Researcher: The target is tRNA-specific adenosine deaminase from Hyphomicrobiales: MELAMEEAIKAQGAGEVPIGALVVHKDGEVISRAYNLTKTTYDPSAHAEINALRIATSKIENNILKDYDLYVTLEPCLMCTVAITNARIRRLYFGAYANQQNEFTSSESARYLSSQECNHRPDIYGGILEIQNRELIKSFFQSKREG

The starting antibody Fv, numbered sequentially along each chain, is: VH: EVQLVQSGPELKKPGASVKVSCKASGYTFRLFAINWVRQAPGQGLEWMGWIIIILDKPTYADDFKGRFVFSLDTSVSTAYLQISSLKAEDTAVYYCERRNQDSNWGQGTLVTVSS VL: DIQVTQSPSSLSASVGDRVTITCITSTDTNGVLNWYQQKPGKVPKLLISGARNLQPGVPSRFSGSGSGTDFTLTISSLQPEDVATYYCLQPFELPYTFGQGTKVEIK

A model of the two together, with the target as the first chain:
Amino acid sequence: MELAMEEAIKAQGAGEVPIGALVVHKDGEVISRAYNLTKTTYDPSAHAEINALRIATSKIENNILKDYDLYVTLEPCLMCTVAITNARIRRLYFGAYANQQNEFTSSESARYLSSQECNHRPDIYGGILEIQNRELIKSFFQSKREG
Amino acid sequence: EVQLVQSGPELKKPGASVKVSCKASGYTFRLFAINWVRQAPGQGLEWMGWIIIILDKPTYADDFKGRFVFSLDTSVSTAYLQISSLKAEDTAVYYCERRNQDSNWGQGTLVTVSS
Amino acid sequence: DIQVTQSPSSLSASVGDRVTITCITSTDTNGVLNWYQQKPGKVPKLLISGARNLQPGVPSRFSGSGSGTDFTLTISSLQPEDVATYYCLQPFELPYTFGQGTKVEIK
């Protein structure tokens, strides 16, 4: 998670929402590192998770990442959750929860993962360095109000 | 208002050490990185590295691995650059910078190394 | 490491001229490139982030463009207060790298 937070700080410096992601082989090798670039690229789908998945699949020349874990500093949105399942990611680790209730099980992503449309479900672990990741995200929105 | 205030100019002999301070105010210090940038007289800007305060993790550009050490005192919202075994080529202005959606620079610290 | 090549190293132009400064990176930075202005005897100041996003208070005669590896800073009508050295920075991938700088002067 610390390397994903480093990516989030890069996003912060670029004026993006401070979200970072990694794709890591089950043996510990970091295959890709990415951060949010939606504003910079004028691409609303250019989330940290999507960018990390694209880099990883291109690097290994395979669209399936079954032996790979994804780390992301914020709970993935529904778009990114679907992309994670399409890539057959083994484990999903995330930092801050998307809602103030800190509950993944009631999210749209959790409902998709339980649905008939979902053919693959990663093991999911949330709340990793949650306070630090939440504070980074808050700092972005606080500076927007001041600017 | 965001401010970075650096320590004053230093005159040193080769082989000595120097510690430049950068005191931050007007924002939550630990939530941002501090970059260090060097500018030798009449030369361009060089990124020396940064320190991620929340992780207490420095990263150095290759030319600055070794004699250059970044450190923190979060109790007084201050970052430090220490240069050991000073050489004449270390003569430069050293800046600290916080980058967010904007960019805030310290006023610079001139370090002069001469015999 | 991503290498950054800035051109020209210096230029001299008349008040009102259009000025163009180019920055080329060795690797695609996905539009992540900053432009800085340093007036004589002053600290550097961020003008443009993310290749094209003008900072608050920066005159509209400054603009940035480019993507991939090729980036441009443009001053549409050069003014006397624009005498400075301009730097690009790639803050996309560590280690971050500055361009060599472009010194802009008035004829």

Modeller: All structures and binding changes here are computed predictions, unconfirmed by measurement.

Researcher: Light Glu93 in CDR-L3 has no stable contact with the target. What does Glu93Asp do?

Modeller: It scores above the starting design and becomes the current lead. Asp93 forms a salt bridge with target Lys10, although light Arg52 loses its hydrogen bond to the backbone of target Thr40. The charge is unchanged, so the shorter side chain probably positions it better.

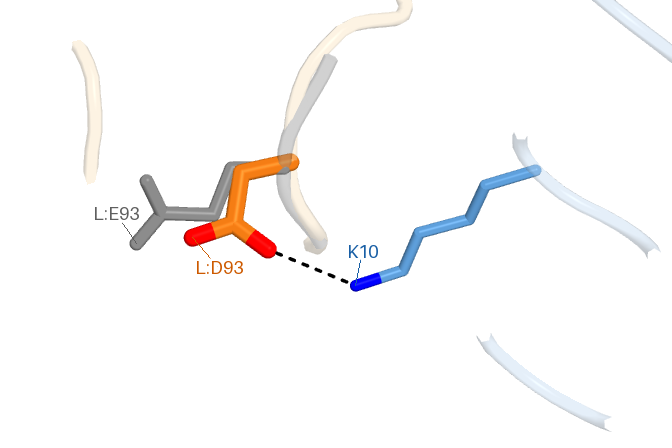
Light Glu93Asp beside target Lys10, with the old side chain gray, the new one orange and the target blue. Throughout, dashed lines are the polar contacts of just the one model drawn; some don't hold up in repeat predictions, and the text doesn't count them.

Researcher: Heavy Arg99 in CDR-H3 grazes target Gly13. How about Arg99Leu?

Modeller: The swap is predicted to be harmless but no advance, so Arg99 stays. Leucine rests against Gly13, while heavy Gln101 gains contact with target Phe140 and light Val32 with target Ala14. These added contacts bring no evident benefit.

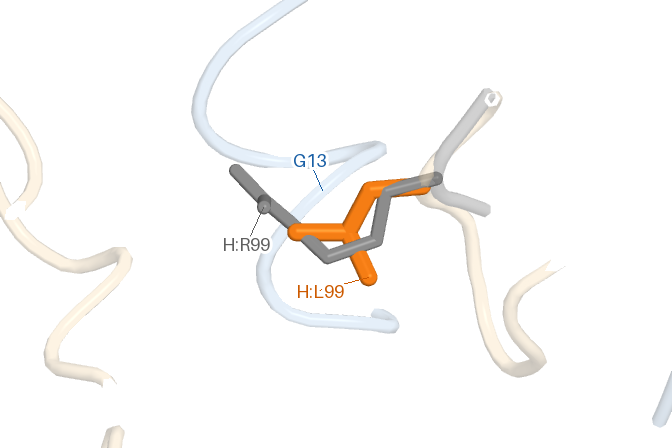
Heavy Arg99Leu with target Gly13.

Researcher: In CDR-H2, heavy Ile54 lies against target Met5 and Gln132. What happens with Ile54Asn?

Modeller: This mutant scores far below the current lead, and its placement on the target is uncertain. Asparagine is similar in size but polar, so I infer that this patch favors a hydrophobic side chain.

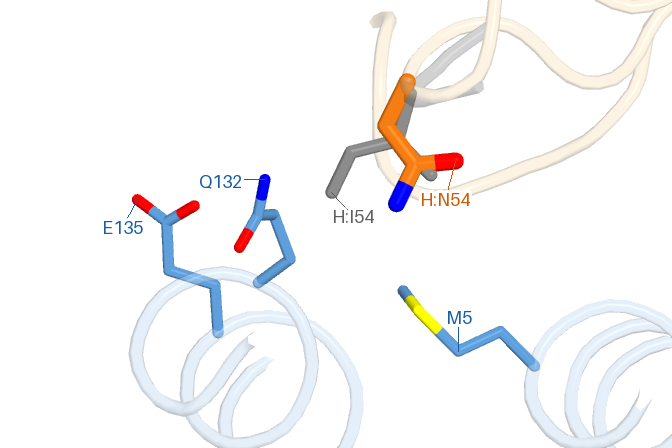
Heavy Ile54Asn, laid onto the earlier design's pose, with target Met5, Gln132 and Glu135.

Researcher: Take heavy Phe32Ser+Trp50Tyr+Asn100Tyr. Phe32 in CDR-H1 meets target Gln12, Trp50 in CDR-H2 covers target Ile9 and Lys10, and Asn100 in CDR-H3 brushes target Gln12, Gly13 and Ser143.

Modeller: The combination is predicted to be very harmful, and no reliable pose emerges. Removing one aromatic ring and shrinking another may cost packing against the target helix, while Tyr100 may crowd it. No single swap can be blamed.

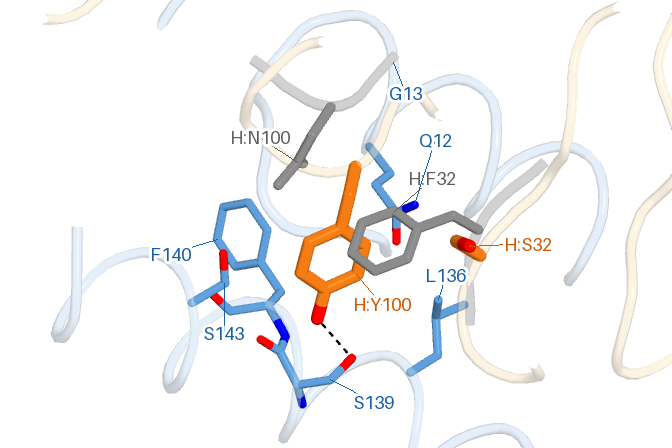
Heavy Asn100Tyr and Phe32Ser near target Gln12, Gly13, Ser139 and Ser143.

Researcher: What about heavy Phe32Leu+Ile52Gly with light Asn30Leu? Phe32 contacts target Gln12, Ile52 in CDR-H2 contacts target Glu6, and Asn30 in CDR-L1 contacts target Leu37.

Modeller: That scores far below the current lead, again without a trustworthy pose. Glycine removes a packing side chain and may loosen CDR-H2, but its effect cannot be separated from the others.

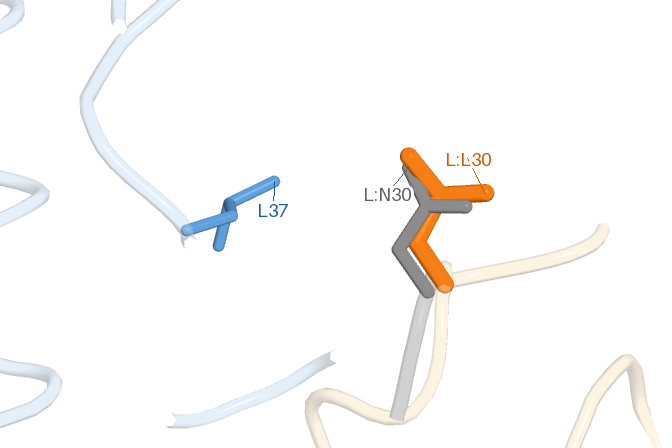
Light Asn30Leu, laid onto the earlier design's pose, with target Leu37.

Researcher: Light Leu94 in CDR-L3 leans on target Lys10. How does Leu94Gly fare?

Modeller: It is predicted to be harmful. Glycine hardly reaches Lys10. Lysine has a long hydrocarbon stem beneath its charged tip, and leucine probably contributes by covering that stem.

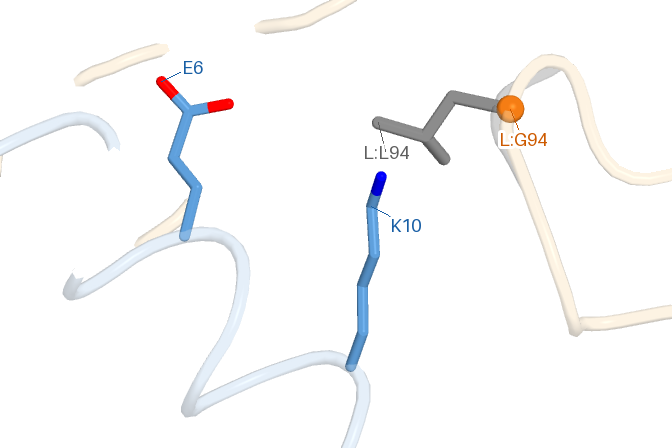
Light Leu94Gly with target Glu6 and Lys10.

Researcher: And heavy Ile52His, where isoleucine sits against target Glu6?

Modeller: The mutant scores below the current lead. Histidine meets target Ile9 instead, and heavy Leu31, Phe32 and Ile54 pick up target Lys138, Ser139 and Ile9, respectively. However, heavy Lys57 loses its salt bridge to Glu6, and heavy Leu55 parts from target Glu2. The ring seems to shift the loop at a net cost.

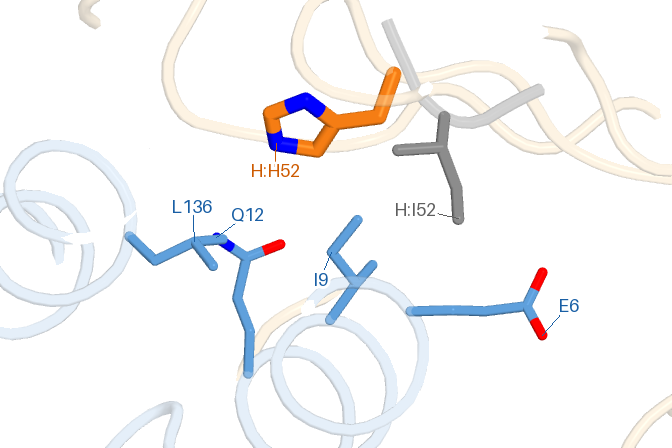
Heavy Ile52His among target Glu6, Ile9, Gln12 and Leu136.

Researcher: Heavy Phe32Lys replaces the ring lying on target Gln12. What is the result?

Modeller: It is predicted to be very harmful. Lysine only skims target Gln12 and Ser139. A flexible, charged chain probably cannot supply the ring's broad packing surface, and it is costly to shield from water.

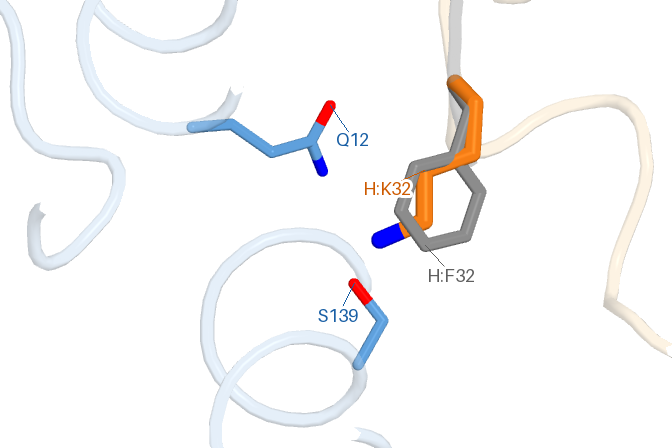
Heavy Phe32Lys with target Gln12 and Ser139.

Researcher: Its neighbor, heavy Leu31, touches target Glu135 and Ser139, and its backbone hydrogen-bonds to target Gln12. What of Leu31Gly?

Modeller: That scores far below the current lead. The backbone bond survives and heavy Phe32 gains contact with Ser139, but leucine's packing is gone. The side chain evidently matters, perhaps also because glycine leaves the loop more mobile.

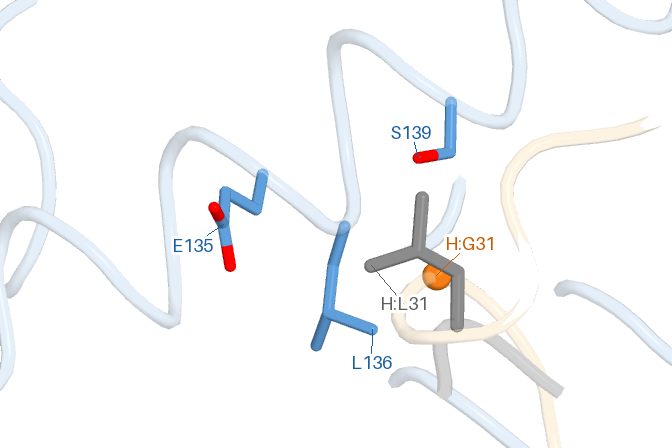
Heavy Leu31Gly facing target Glu135, Leu136 and Ser139.

Researcher: Light Phe92 in CDR-L3 rests on target Tyr35 and hydrogen-bonds to it through its own backbone. How does Phe92Val compare?

Modeller: It scores below the current lead. The hydrogen bond disappears, leaving only glancing contact with target Lys10 and Tyr35. Valine is probably too short to replace the packing between aromatic residues.

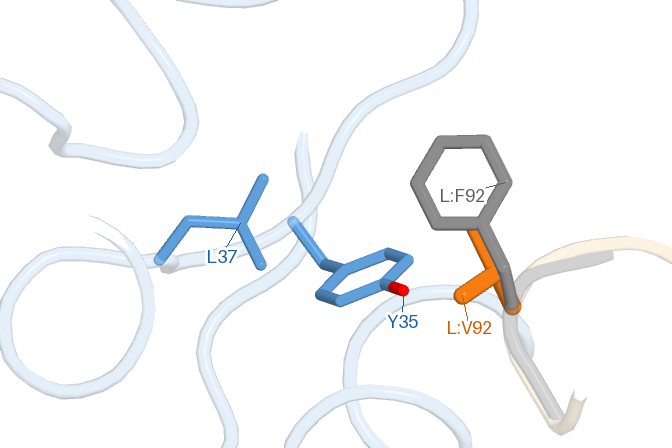
Light Phe92Val with target Tyr35 and Leu37.

Researcher: Heavy Gln101 in CDR-H3 lies against target Gly15. What does Gln101Gly do?

Modeller: This swap is predicted to be helpful and joins light Asp93 in the current lead. Gly101 hydrogen-bonds backbone to backbone with target Gln12 and Gly13. Dropping the side chain probably lets the loop approach more closely or bend in a way glutamine resists.

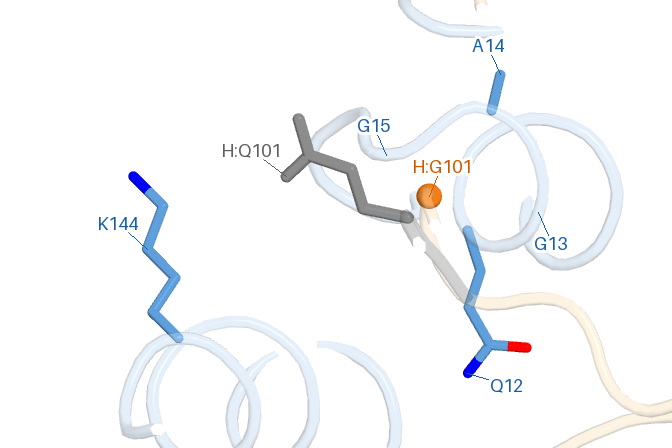
Heavy Gln101Gly near target Gln12, Gly13, Ala14 and Gly15.

Researcher: Consider heavy Ile54Met+Asp102Lys with light Pro91Phe. Ile54 now contacts target Gln132, Asp102 in CDR-H3 has no consistent target partner, and Pro91 in CDR-L3 brushes target Tyr35.

Modeller: Together they score above the current lead, and all are carried forward. Met54 reaches target Leu136 as well as Gln132, Phe91 covers target Gly13 and Ala14, and Lys102 just grazes target Gly147. Heavy Gly101 loses its bond to target Gln12. The added hydrophobic packing is a plausible cause, since small target residues leave room for a ring, but no swap is tested alone.

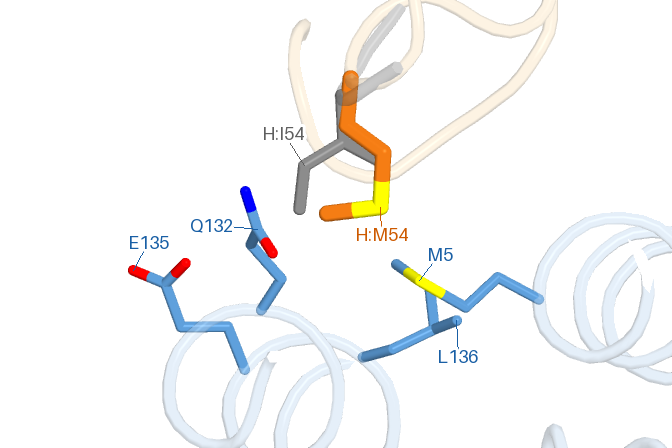
Heavy Ile54Met with target Met5, Gln132, Glu135 and Leu136.

Researcher: How about heavy Phe32Leu+Gly101Val with light Phe91His? Phe32 meets target Gln12, Gly101 bonds to the backbone of target Gly13, and Phe91 covers target Gly13 and Ala14.

Modeller: The set is predicted to be harmful. Leu32 still meets Gln12, but Val101 loses the backbone bond and only skims target Gln12 and Gly15, while His91 retains just Ala14. The looser fit around Gly13 may be responsible, though the individual effects are unresolved.

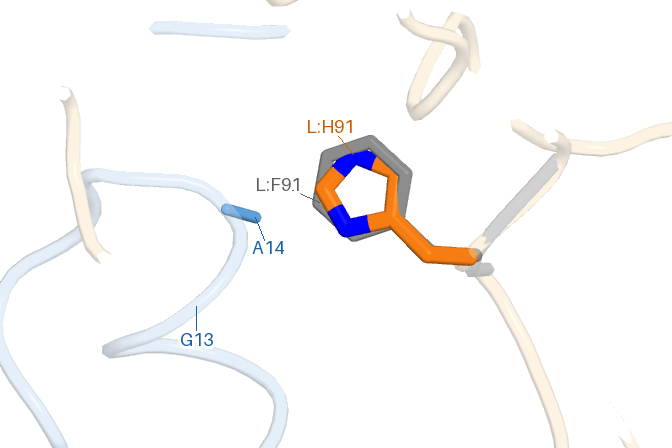
Light Phe91His with target Gly13 and Ala14.

Researcher: Light Gly31 in CDR-L1 lightly touches target Thr40. What follows from Gly31Gln?

Modeller: It scores about level with the current lead, which keeps glycine. Glutamine makes only faint contact with target Thr40 and Thr41, suggesting an edge position with room to spare.

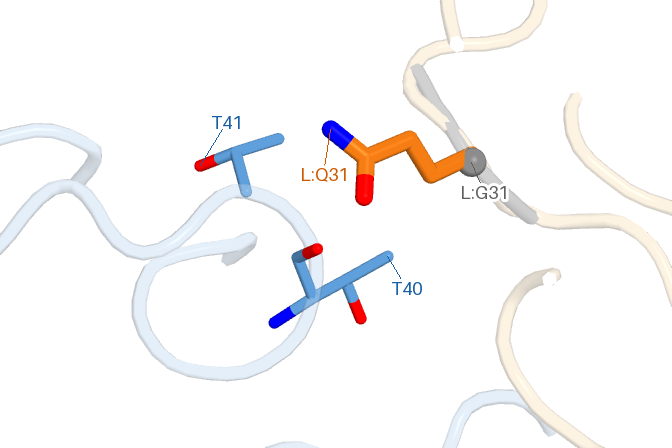
Light Gly31Gln beside target Thr40 and Thr41.

Researcher: And heavy Phe32Tyr, at the ring against target Gln12?

Modeller: It is predicted to be harmless, without a gain, so Phe32 stays. Tyrosine preserves the Gln12 contact. Set beside the lysine result, this suggests that the ring is what counts and the hydroxyl adds little.

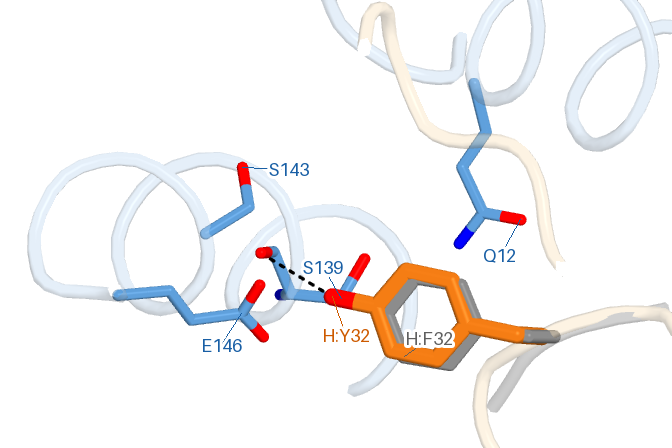
Heavy Phe32Tyr with target Gln12, Ser139, Ser143 and Glu146.

Researcher: What about heavy Asn100Gln with light Val32Thr+Leu94Val? Asn100 brushes target Gln12, Gly13, Gly15 and Ser143. Val32 in CDR-L1 grazes target Ala14, Tyr35, Leu37 and Thr40, and Leu94 leans on target Lys10.

Modeller: This mutant scores below the current lead. Gln100 fits against Gln12 and Ser143, hydrogen-bonding to Ser143 and the backbone of target Ser139. Heavy Phe32 gains contact with Ser139, and light Asn30 with target Thr41. Yet Thr32 remains marginal and Val94 scarcely reaches Lys10. That loss echoes light Leu94Gly and may outweigh the gains, although the swaps are not separated.

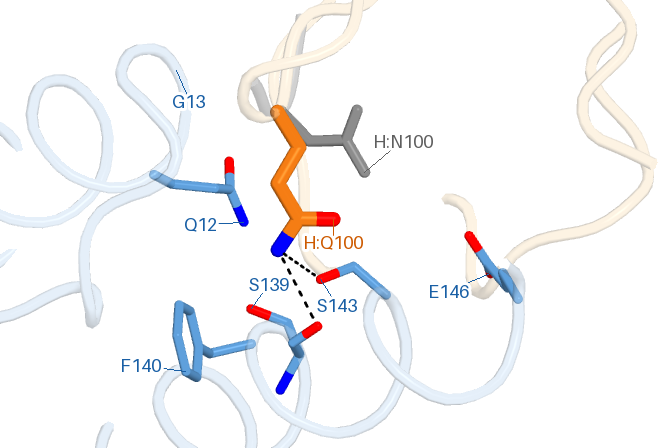
Heavy Asn100Gln near target Gln12, Gly13, Ser139 and Ser143.

Researcher: Which design is best overall?

Modeller: The one carrying heavy Ile54Met+Gln101Gly+Asp102Lys and light Pro91Phe+Glu93Asp. It scores far above the start, with a confidently predicted interface. Its sequence is: VH: EVQLVQSGPELKKPGASVKVSCKASGYTFRLFAINWVRQAPGQGLEWMGWIIIMLDKPTYADDFKGRFVFSLDTSVSTAYLQISSLKAEDTAVYYCERRNGKSNWGQGTLVTVSS VL: DIQVTQSPSSLSASVGDRVTITCITSTDTNGVLNWYQQKPGKVPKLLISGARNLQPGVPSRFSGSGSGTDFTLTISSLQPEDVATYYCLQFFDLPYTFGQGTKVEIK

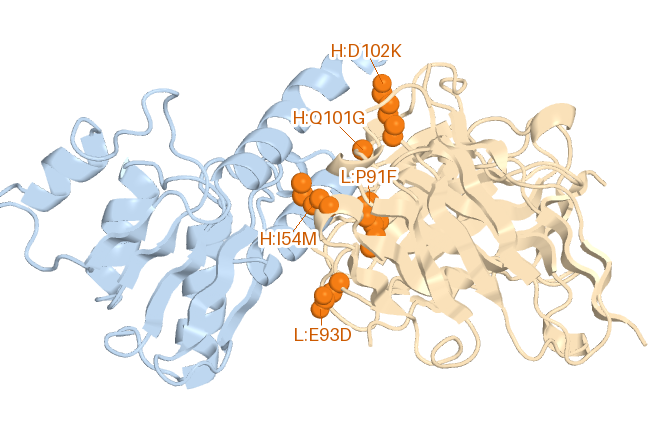
The final complex, with the target pale blue, the binder pale orange and side chains that differ from the start as orange spheres.

Researcher: What does this target want from a binder?

Modeller: The predictions favor hydrophobic side chains against its helices: leucine at heavy 31, an aromatic ring at heavy 32, isoleucine at heavy 52, and methionine or isoleucine at heavy 54. Around target Gly13, they favor glycine at heavy 101 for backbone hydrogen bonding, while light Phe91 has support only from combined swaps. Target Tyr35 suits phenylalanine at light 92, and target Lys10 suits both a short acid at light 93 and leucine at light 94.

The modelled interface also has heavy Trp50 against target Ile9 and Lys10, and salt bridges from heavy Arg30, Lys57 and Arg98 to target Glu135, Glu6 and Glu146, respectively, though none of these binder residues is swapped alone.

The predictions argue against trimming heavy Leu31, light Phe92 or light Leu94, and against polar replacements such as lysine at heavy 32, histidine at heavy 52 or asparagine at heavy 54. They favor keeping that packing intact, since new contacts elsewhere often fail to make up for its loss.